The target is a DUF488 domain-containing protein from Hyphomicrobiales.

Target sequence: MRCPMALFTIGYEGSDVEDFVSVLKAAKVELLVDVRDLPLSRKPGFSKNSLRSHLESSAIDYLHTKVLGDPKEGRLAARSGDRQRFERIFRSHVANEAAKKTIRELALQAETKNICLMCFERDHKDCHRSIVCEEMLKIKNISVKNLGVPKGFCLKAA

Starting minibinder sequence: QNEEDYELMYRIADHPKYGEYFIEVLEEAAWQFGMIKLFLELKEKLGGKELVKEVFRRFKKDLSPVDFSDFLRILLEYAKNLEEEEQ

This is the structural model for those sequences.
């Protein structure tokens, strides 16, 4: 029997792509699920195509799930500091049938794969990925591990 | 970036299916580069490729050459992705 599967989360704020990918490799993540509504970043390596390329070079699959992304109104609420409005908007957003279907599919896959949910914020509590994680846990009782990305990790993991 | 890259982005911005998505990408990029106030002012007056052209003209003046190059790179990547989906 392998070690128990875990649902991982990760944020790339303050990291570079080499450290980020090295943390995912060390955690034996098999699928990175990008829950950004718009998968773009001025930080090198974190826009969709570049990120996919870096992950696939390390044998990590990449999936962008726009339906689990924080919609524009939720992003605007978060940027204005209105956390309660952000949470109301995002929870309503993921209550739709397409989001529920995707969450159920990911929860089932998490029983046999190490899946990691990804967005920007360093602290998972500042990001909608924690709400996606909550919804998956309602379906499957999975161990959750919130990863950080230490500066220079890629050099230590070598 | 060359003239063909700019023409692609302008064409995508006027695309009946993908134009609104591309403008949303442009807005998010403007936010990430600290240019959202100017972007919203321009968006009130312009749309489609005319908005994109004016955004590029104005952002080039305010962003460093490196930041402007990065801004264009991100947008071109998305424009190329949308062109591929059209096929």
């Amino acid at each position: 029997m392998r070690c128990p599967m875990a649902l991982f989360t990760i944020g790339y704020e303050g990291s570079d792509v080499e450290d980020f990918v090295s943390v995912l490799k060390a955690a034996k993540v098999e699928l990175l699920v990008d829950v950004r509504d718009l998968p773009l970043s001025r930080k090198p390596g974190f826009s969709k195509n570049s990120l996919r390329s870096h992950l696939e070079s390390s044998a990590i699959d990449y999936l962008h799930t726009k339906v689990l992304g924080d919609p524009k109104e939720g992003r605007l609420a978060a940027r204005s500091g209105d956390r309660q409005r952000f949470e109301r908007i995002f929870r309503s957003h993921v209550a739709n049938e397409a989001a529920k279907k995707t969450i159920r599919e990911l929860a089932l896959q998490a029983e046999t794969k190490n899946i990691c949910l990804m967005c920007f914020e360093r602290d998972h509590k500042d990001c909608h990925r924690s709400i996606v994680c909550e919804e998956m846990l309602k379906i499957k009782n999975i161990s959750v591990k919130n990863l950080g990305v230490p500066k220079g990790f890629c050099l230590k993991a070598a | 970036q060359n003239e063909e890259d700019y023409e692609l982005m302008y064409r995508i911005a006027d695309h009946p299916k993908y134009g609104e998505y591309f403008i949303e990408v442009l807005e998010e990029a403007a936010w990430q580069f600290g240019m959202i106030k100017l972007f919203l002012e321009l968006k009130e007056k312009l749309g489609g490729k005319e908005l994109v052209k004016e955004v590029f003209r104005r952002f080039k003046k305010d962003l460093s050459p490196v930041d402007f190059s990065d801004f264009l790179r991100i947008l071109l990547e998305y424009a190329k992705n949308l062109e591929e989906e059209e096929q």

All structures and outcomes here come from computation, and none has been measured in an experiment.

Our calculations indicate that histidine in place of the binder's Gln32 disfavors complex formation. In the starting design, this helix 2 glutamine hydrogen bonds to the backbone of target Leu40 and Arg42 and rests against Leu40. The variant cannot be placed reliably on the target. A rigid ring probably fails to reproduce the bonding geometry of the flexible amide.

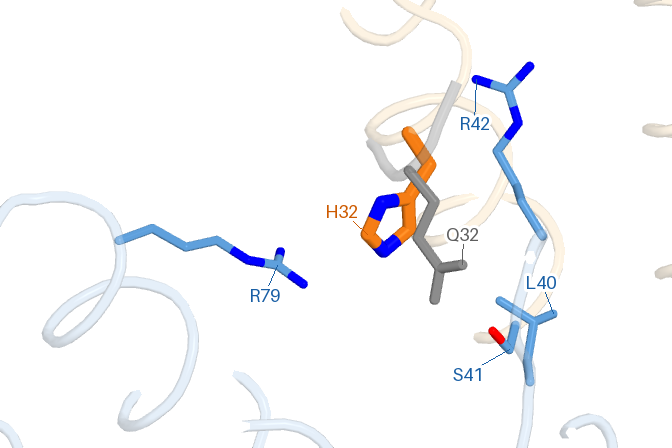
Histidine in place of Gln32, with the old side chain in gray, the new one in orange, and target Leu40, Ser41, Arg42 and Arg79 in blue. The close-ups each come from a single predicted structure, whose polar contacts are dashed; a bond that most other predictions lack is treated as absent in the text.

The predicted effect of aspartate in place of Glu28 on binding is strongly negative. Glu28, also on helix 2, lies against target Leu38 and Leu40 while forming salt bridges with Arg75 and Arg79. No dependable complex emerges with aspartate. Since the charge is preserved, the missing methylene is the likely problem: the acid may need its full length to span the leucines and reach the arginines.

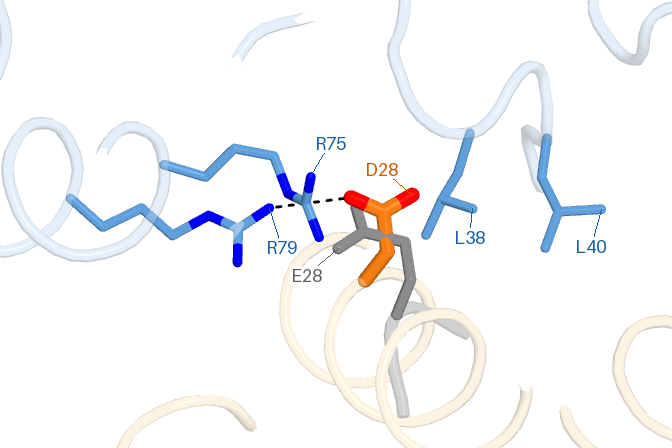
Aspartate in place of Glu28, with target Leu38, Leu40, Arg75 and Arg79.

Predicted affinity with glutamate in place of Trp31: reduced. The helix 2 tryptophan packs against target Arg79, and without it the binder's placement is uncertain. An acid could in principle pair with that arginine, but a broad aromatic face seems to suit it better.

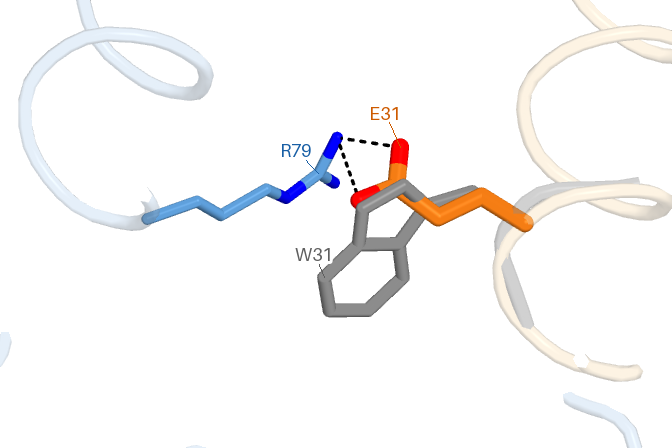
Glutamate in place of Trp31, beside target Arg79.

So, tyrosine in place of Glu27 versus the incumbent, still the starting design: the variant is predicted to bind far more weakly. Glu27 makes a salt bridge from helix 2 to target Lys72, which a neutral ring cannot do. That loss may explain the result, although the variant gives no trustworthy structure to inspect.

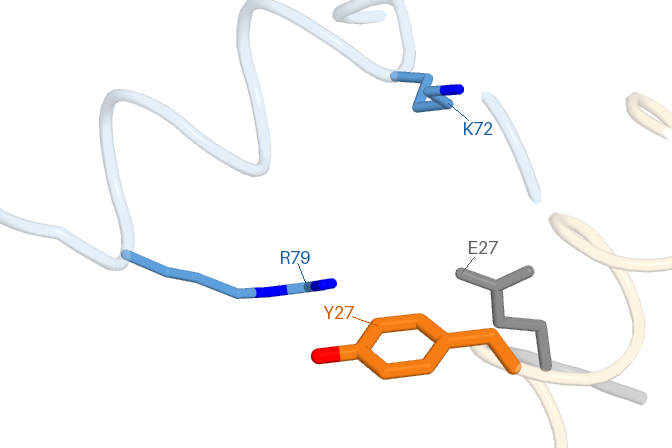
Tyrosine in place of Glu27, with target Lys72 and Arg79.

Our calculations indicate that serine in place of Trp31 disfavors binding. The bound arrangement is again unresolved, and serine has little surface to lay against target Arg79. Both an acid and a small polar residue fall short here, suggesting that the large ring matters.

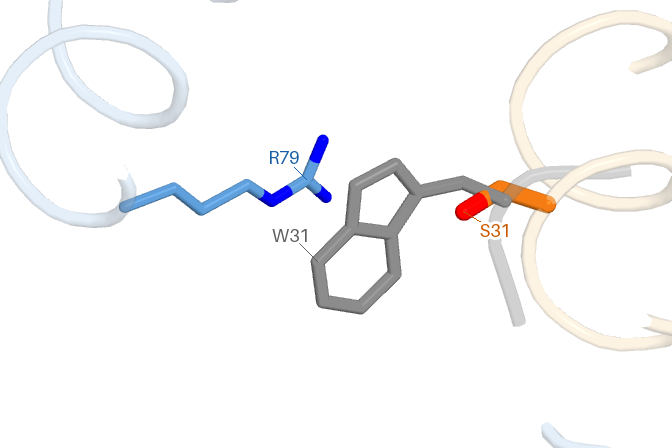
Serine in place of Trp31, beside target Arg79.

The computed effect of methionine in place of Tyr78 is positive, and this variant becomes the incumbent. The helix 5 tyrosine packs against target Pro39 and Leu40 and hydrogen bonds to their backbone, whereas methionine only grazes Pro39. Binder Ile74 gains packing against target Leu40 as Gln32 loses it, and binder Glu24 loses its salt bridge to target Arg75. These contacts do not readily explain the gain; perhaps a flexible side chain lets the target loop settle more comfortably.

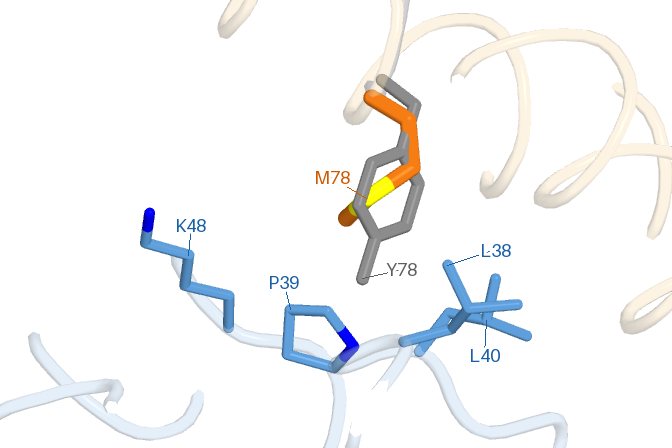
Methionine in place of Tyr78, with target Leu38, Pro39, Leu40 and Lys48.

Predicted affinity with tyrosine in place of Ile36 and serine in place of Asp62: improved. Ile36, on helix 3, has no lasting contact with the target, but tyrosine reaches target Leu76, and binder Glu27 now also packs against target Lys72. Position 62, on helix 4, makes no consistent contact with either residue in place. The new nonpolar packing is a plausible contributor, but neither mutation is tested alone. Both are carried forward.

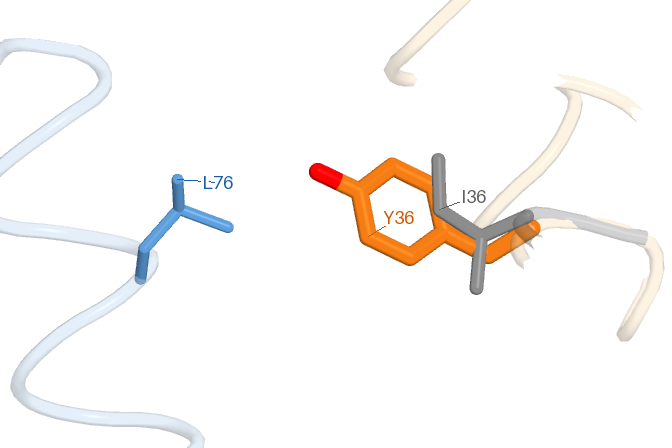
Tyrosine in place of Ile36, beside target Leu76.

So, tryptophan in place of Glu24 versus the new incumbent: the variant is expected to bind much more weakly. Glu24, on helix 2, sits near target Asp37, an apparently unfavorable meeting of negative charges. Yet removing that charge with tryptophan leaves no reliable complex. The ring may be too bulky, or the acid may benefit from the target's basic residues nearby.

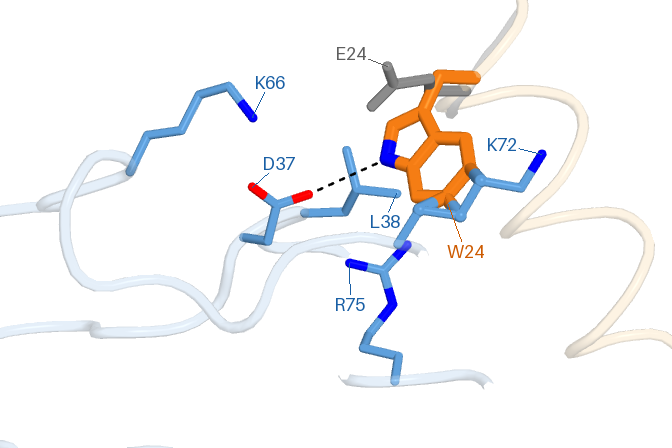
Tryptophan in place of Glu24, with target Asp37, Leu38, Lys66, Lys72 and Arg75.

Our calculations indicate that leucine in place of Glu77 strongly disfavors complex formation. From helix 5, Glu77 hydrogen bonds to the backbone of target Lys48 and Asn49 and leans on Asn49. Leucine keeps no stable contact, and binder Glu27 stops packing against target Lys72. A carboxylate can accept hydrogen bonds from backbone amides while a hydrocarbon cannot, which probably accounts for the drop.

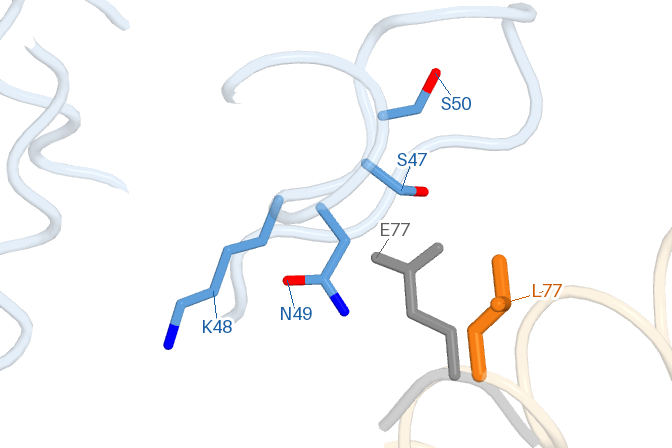
Leucine in place of Glu77, with target Ser47, Lys48, Asn49 and Ser50.

The modelled effect of histidine in place of Glu27 together with aspartate in place of Glu77 is strongly negative. His27 only brushes target Lys72, without the salt bridge, and Asp77 only brushes target Asn49, without the backbone hydrogen bonds. Binder Tyr36 also leaves target Leu76. Binder Gln32 gains packing against target Ser41, and binder Lys43 is no longer near the like-charged target Lys72, but this evidently does not compensate. The cost cannot be divided between the mutations.

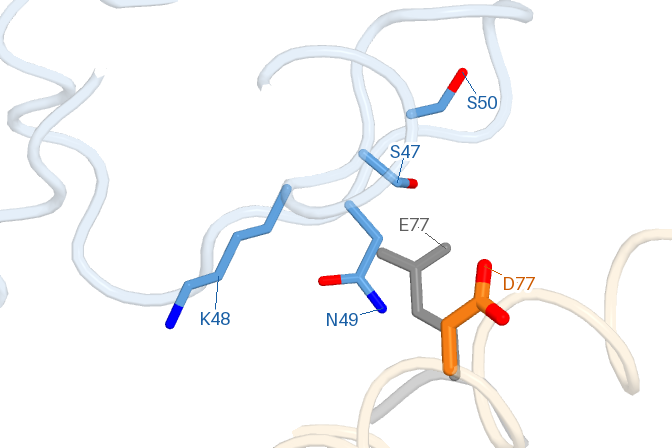
Aspartate in place of Glu77, with target Ser47, Lys48, Asn49 and Ser50.

Predicted affinity with glutamine in place of Glu27: greatly reduced. The salt bridge and packing with target Lys72 dwindle to a glancing contact, and binder Tyr36 loses target Leu76. Glutamine has nearly the size and shape of glutamate, so this comparison points to negative charge as what the position needs.

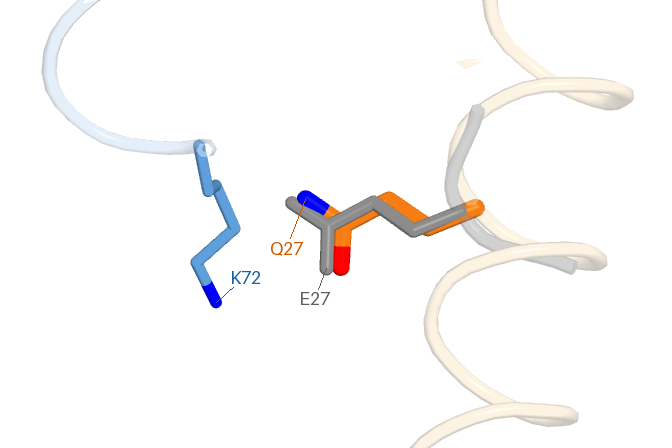
Glutamine in place of Glu27, beside target Lys72.

So, arginine in place of Glu77 versus the incumbent: the variant binds far more weakly in the model. Arginine skims target Ser47 and Asn49 without the backbone hydrogen bonds. Binder Asn81 loses its hydrogen bond to target Asn49, and binder Tyr21 and Glu27 lose packing against target Lys66 and Lys72, respectively. In exchange, binder Glu24 pairs with target Arg75 and binder Gln32 packs against target Leu40 and Ser41. Apparently a hydrogen bond donor cannot stand in for an acceptor here.

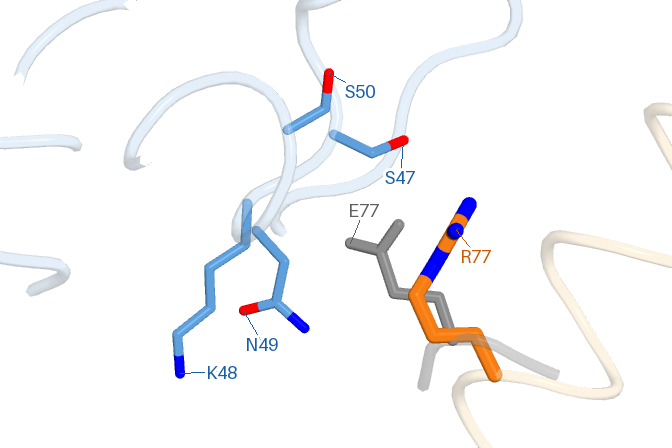
Arginine in place of Glu77, with target Ser47, Lys48, Asn49 and Ser50.

Our calculations indicate that glycine in place of Ala29 is roughly neutral toward complex formation. Either residue at this helix 2 position makes only marginal contact with target Leu40, so the methyl group seems to add little. Binder Gln32 gains packing against target Ser41, while binder Glu27 loses it against target Lys72. The incumbent keeps alanine.

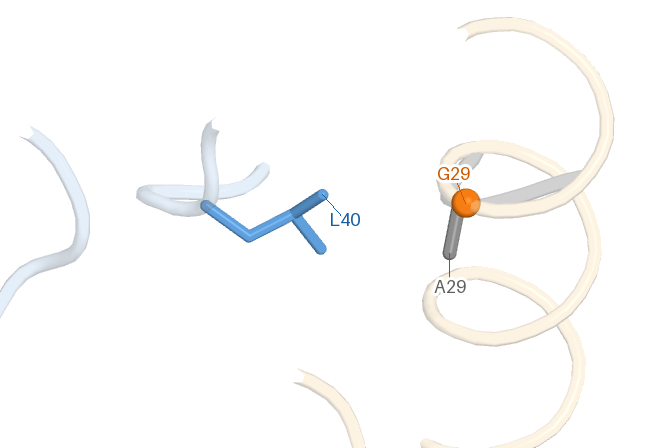
Glycine in place of Ala29, beside target Leu40.

The predicted effect of glutamine in place of Asp67 with alanine in place of Glu77 is strongly negative. Helix 5 gives up both the salt bridge from Asp67 to target Arg42 and the hydrogen bonds from Glu77 to the target backbone. The replacements hardly reach Arg42 and Asn49, although binder Ile74 now packs against Arg42. Other variants suggest that losing Glu77 could be enough, so the importance of Asp67 remains open.

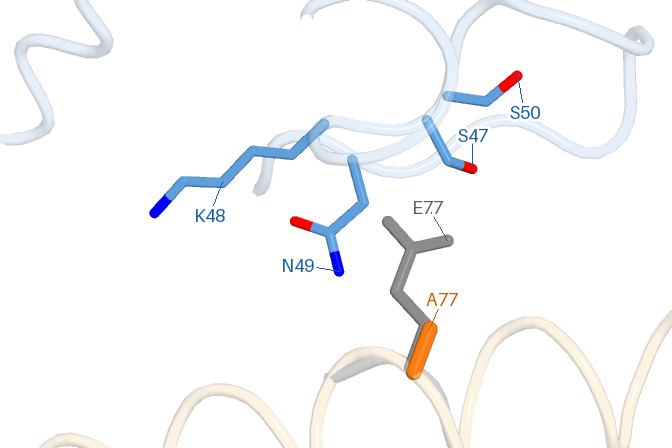
Alanine in place of Glu77, with target Ser47, Lys48, Asn49 and Ser50.

Computed affinity with arginine in place of Glu27: sharply reduced. No credible bound structure is obtained. The mutation puts a positive charge where an acid pairs with target Lys72, probably turning attraction into repulsion. This agrees with the other replacements of Glu27, all of which lack its negative charge.

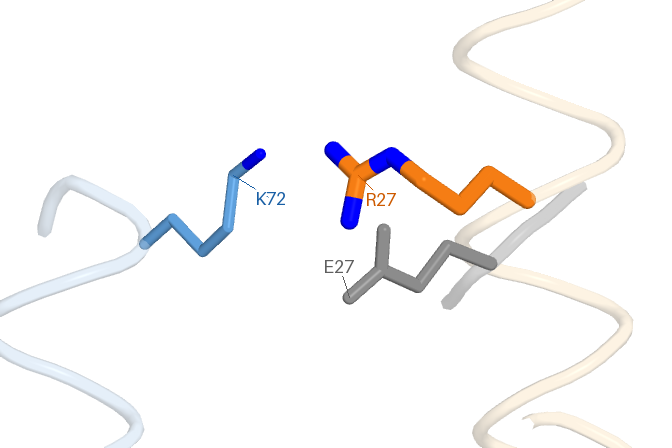
Arginine in place of Glu27, beside target Lys72.

So, tryptophan in place of Tyr36 versus the incumbent: the variant is predicted to bind more weakly. Despite its larger ring, tryptophan does not maintain the contact with target Leu76. Binder Glu27 also loses packing against target Lys72, while binder Gln32 gains it against target Ser41. Since neither isoleucine nor tryptophan engages Leu76, shape appears to matter more here than hydrophobicity alone.

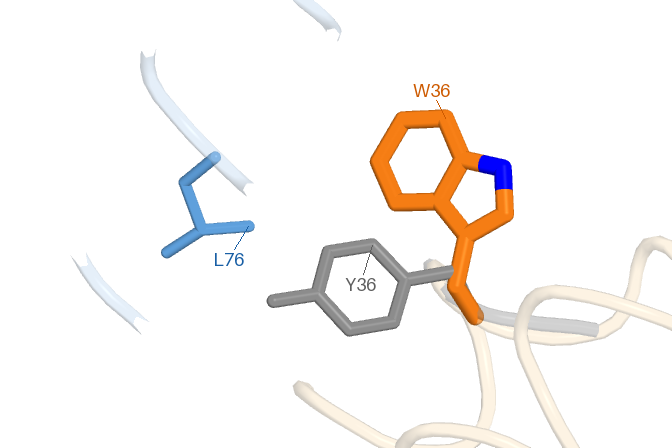
Tryptophan in place of Tyr36, beside target Leu76.

Our calculations indicate that glutamate in place of Tyr21 favors complex formation. The helix 2 tyrosine lies against target Leu38 and Lys66, and glutamate trades that packing for a salt bridge with Lys66. Binder Met78 also settles onto target Leu40. Pairing with the lysine's charge seems to be worth more than covering it with a ring, and this variant becomes the incumbent.

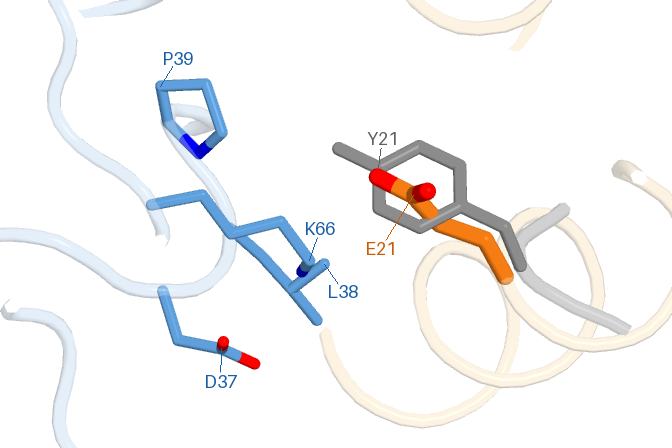
Glutamate in place of Tyr21, with target Asp37, Leu38, Pro39 and Lys66.

The modelled effect of threonine in place of Met78 is strongly negative. Methionine packs against target Leu40 in the incumbent, but threonine makes no persistent contact, and the salt bridge from binder Glu21 to target Lys66 disappears too. Threonine is probably too short to reach the leucine, and its beta branching is generally less suited to a helix. Methionine stays.

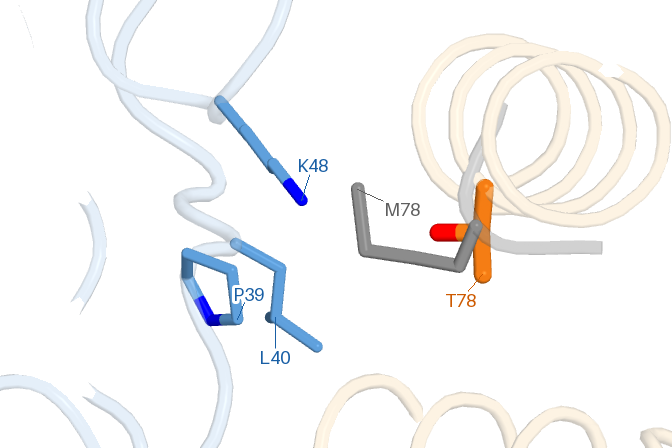
Threonine in place of Met78, with target Pro39, Leu40 and Lys48.

The best design overall carries glutamate in place of Tyr21, tyrosine in place of Ile36, serine in place of Asp62 and methionine in place of Tyr78. It is predicted to bind far better than the starting design, and its interface is modelled with confidence.

Final sequence: QNEEDYELMYRIADHPKYGEEFIEVLEEAAWQFGMYKLFLELKEKLGGKELVKEVFRRFKKSLSPVDFSDFLRILLEMAKNLEEEEQ

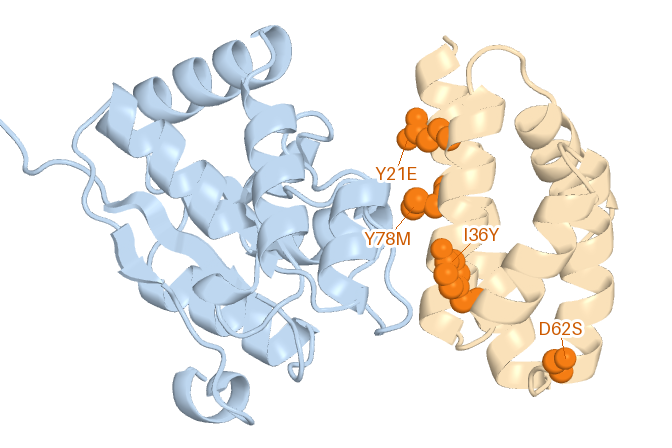
The whole final complex, with the target in pale blue, the binder in pale orange, and side chains that differ from the start as orange spheres.

Against this target, the predictions favor a binder that meets the basic residues with glutamates. On helix 2, Glu21 pairs with target Lys66, Glu27 with Lys72, and Glu28 with Arg75 and Arg79. Charge appears essential at position 27, and length at 28. They also favor hydrogen bonds to the target backbone, from binder Glu77 to Lys48 and Asn49 and from binder Gln32 to Leu40 and Arg42.

Around these polar anchors, the preferred packing comes from tryptophan at binder position 31 against target Arg79 and a long, flexible methionine at 78 against target Leu40. Tyrosine at 36, against target Leu76, also belongs to the favored design, though its advantage over isoleucine is seen only alongside Ser62.

The predictions argue against neutral or positive residues at binder position 27, nonpolar or positive ones at 77, shorter side chains at 28 and 78, histidine at 32, loss of the ring at 31, and tryptophan at 24 or 36.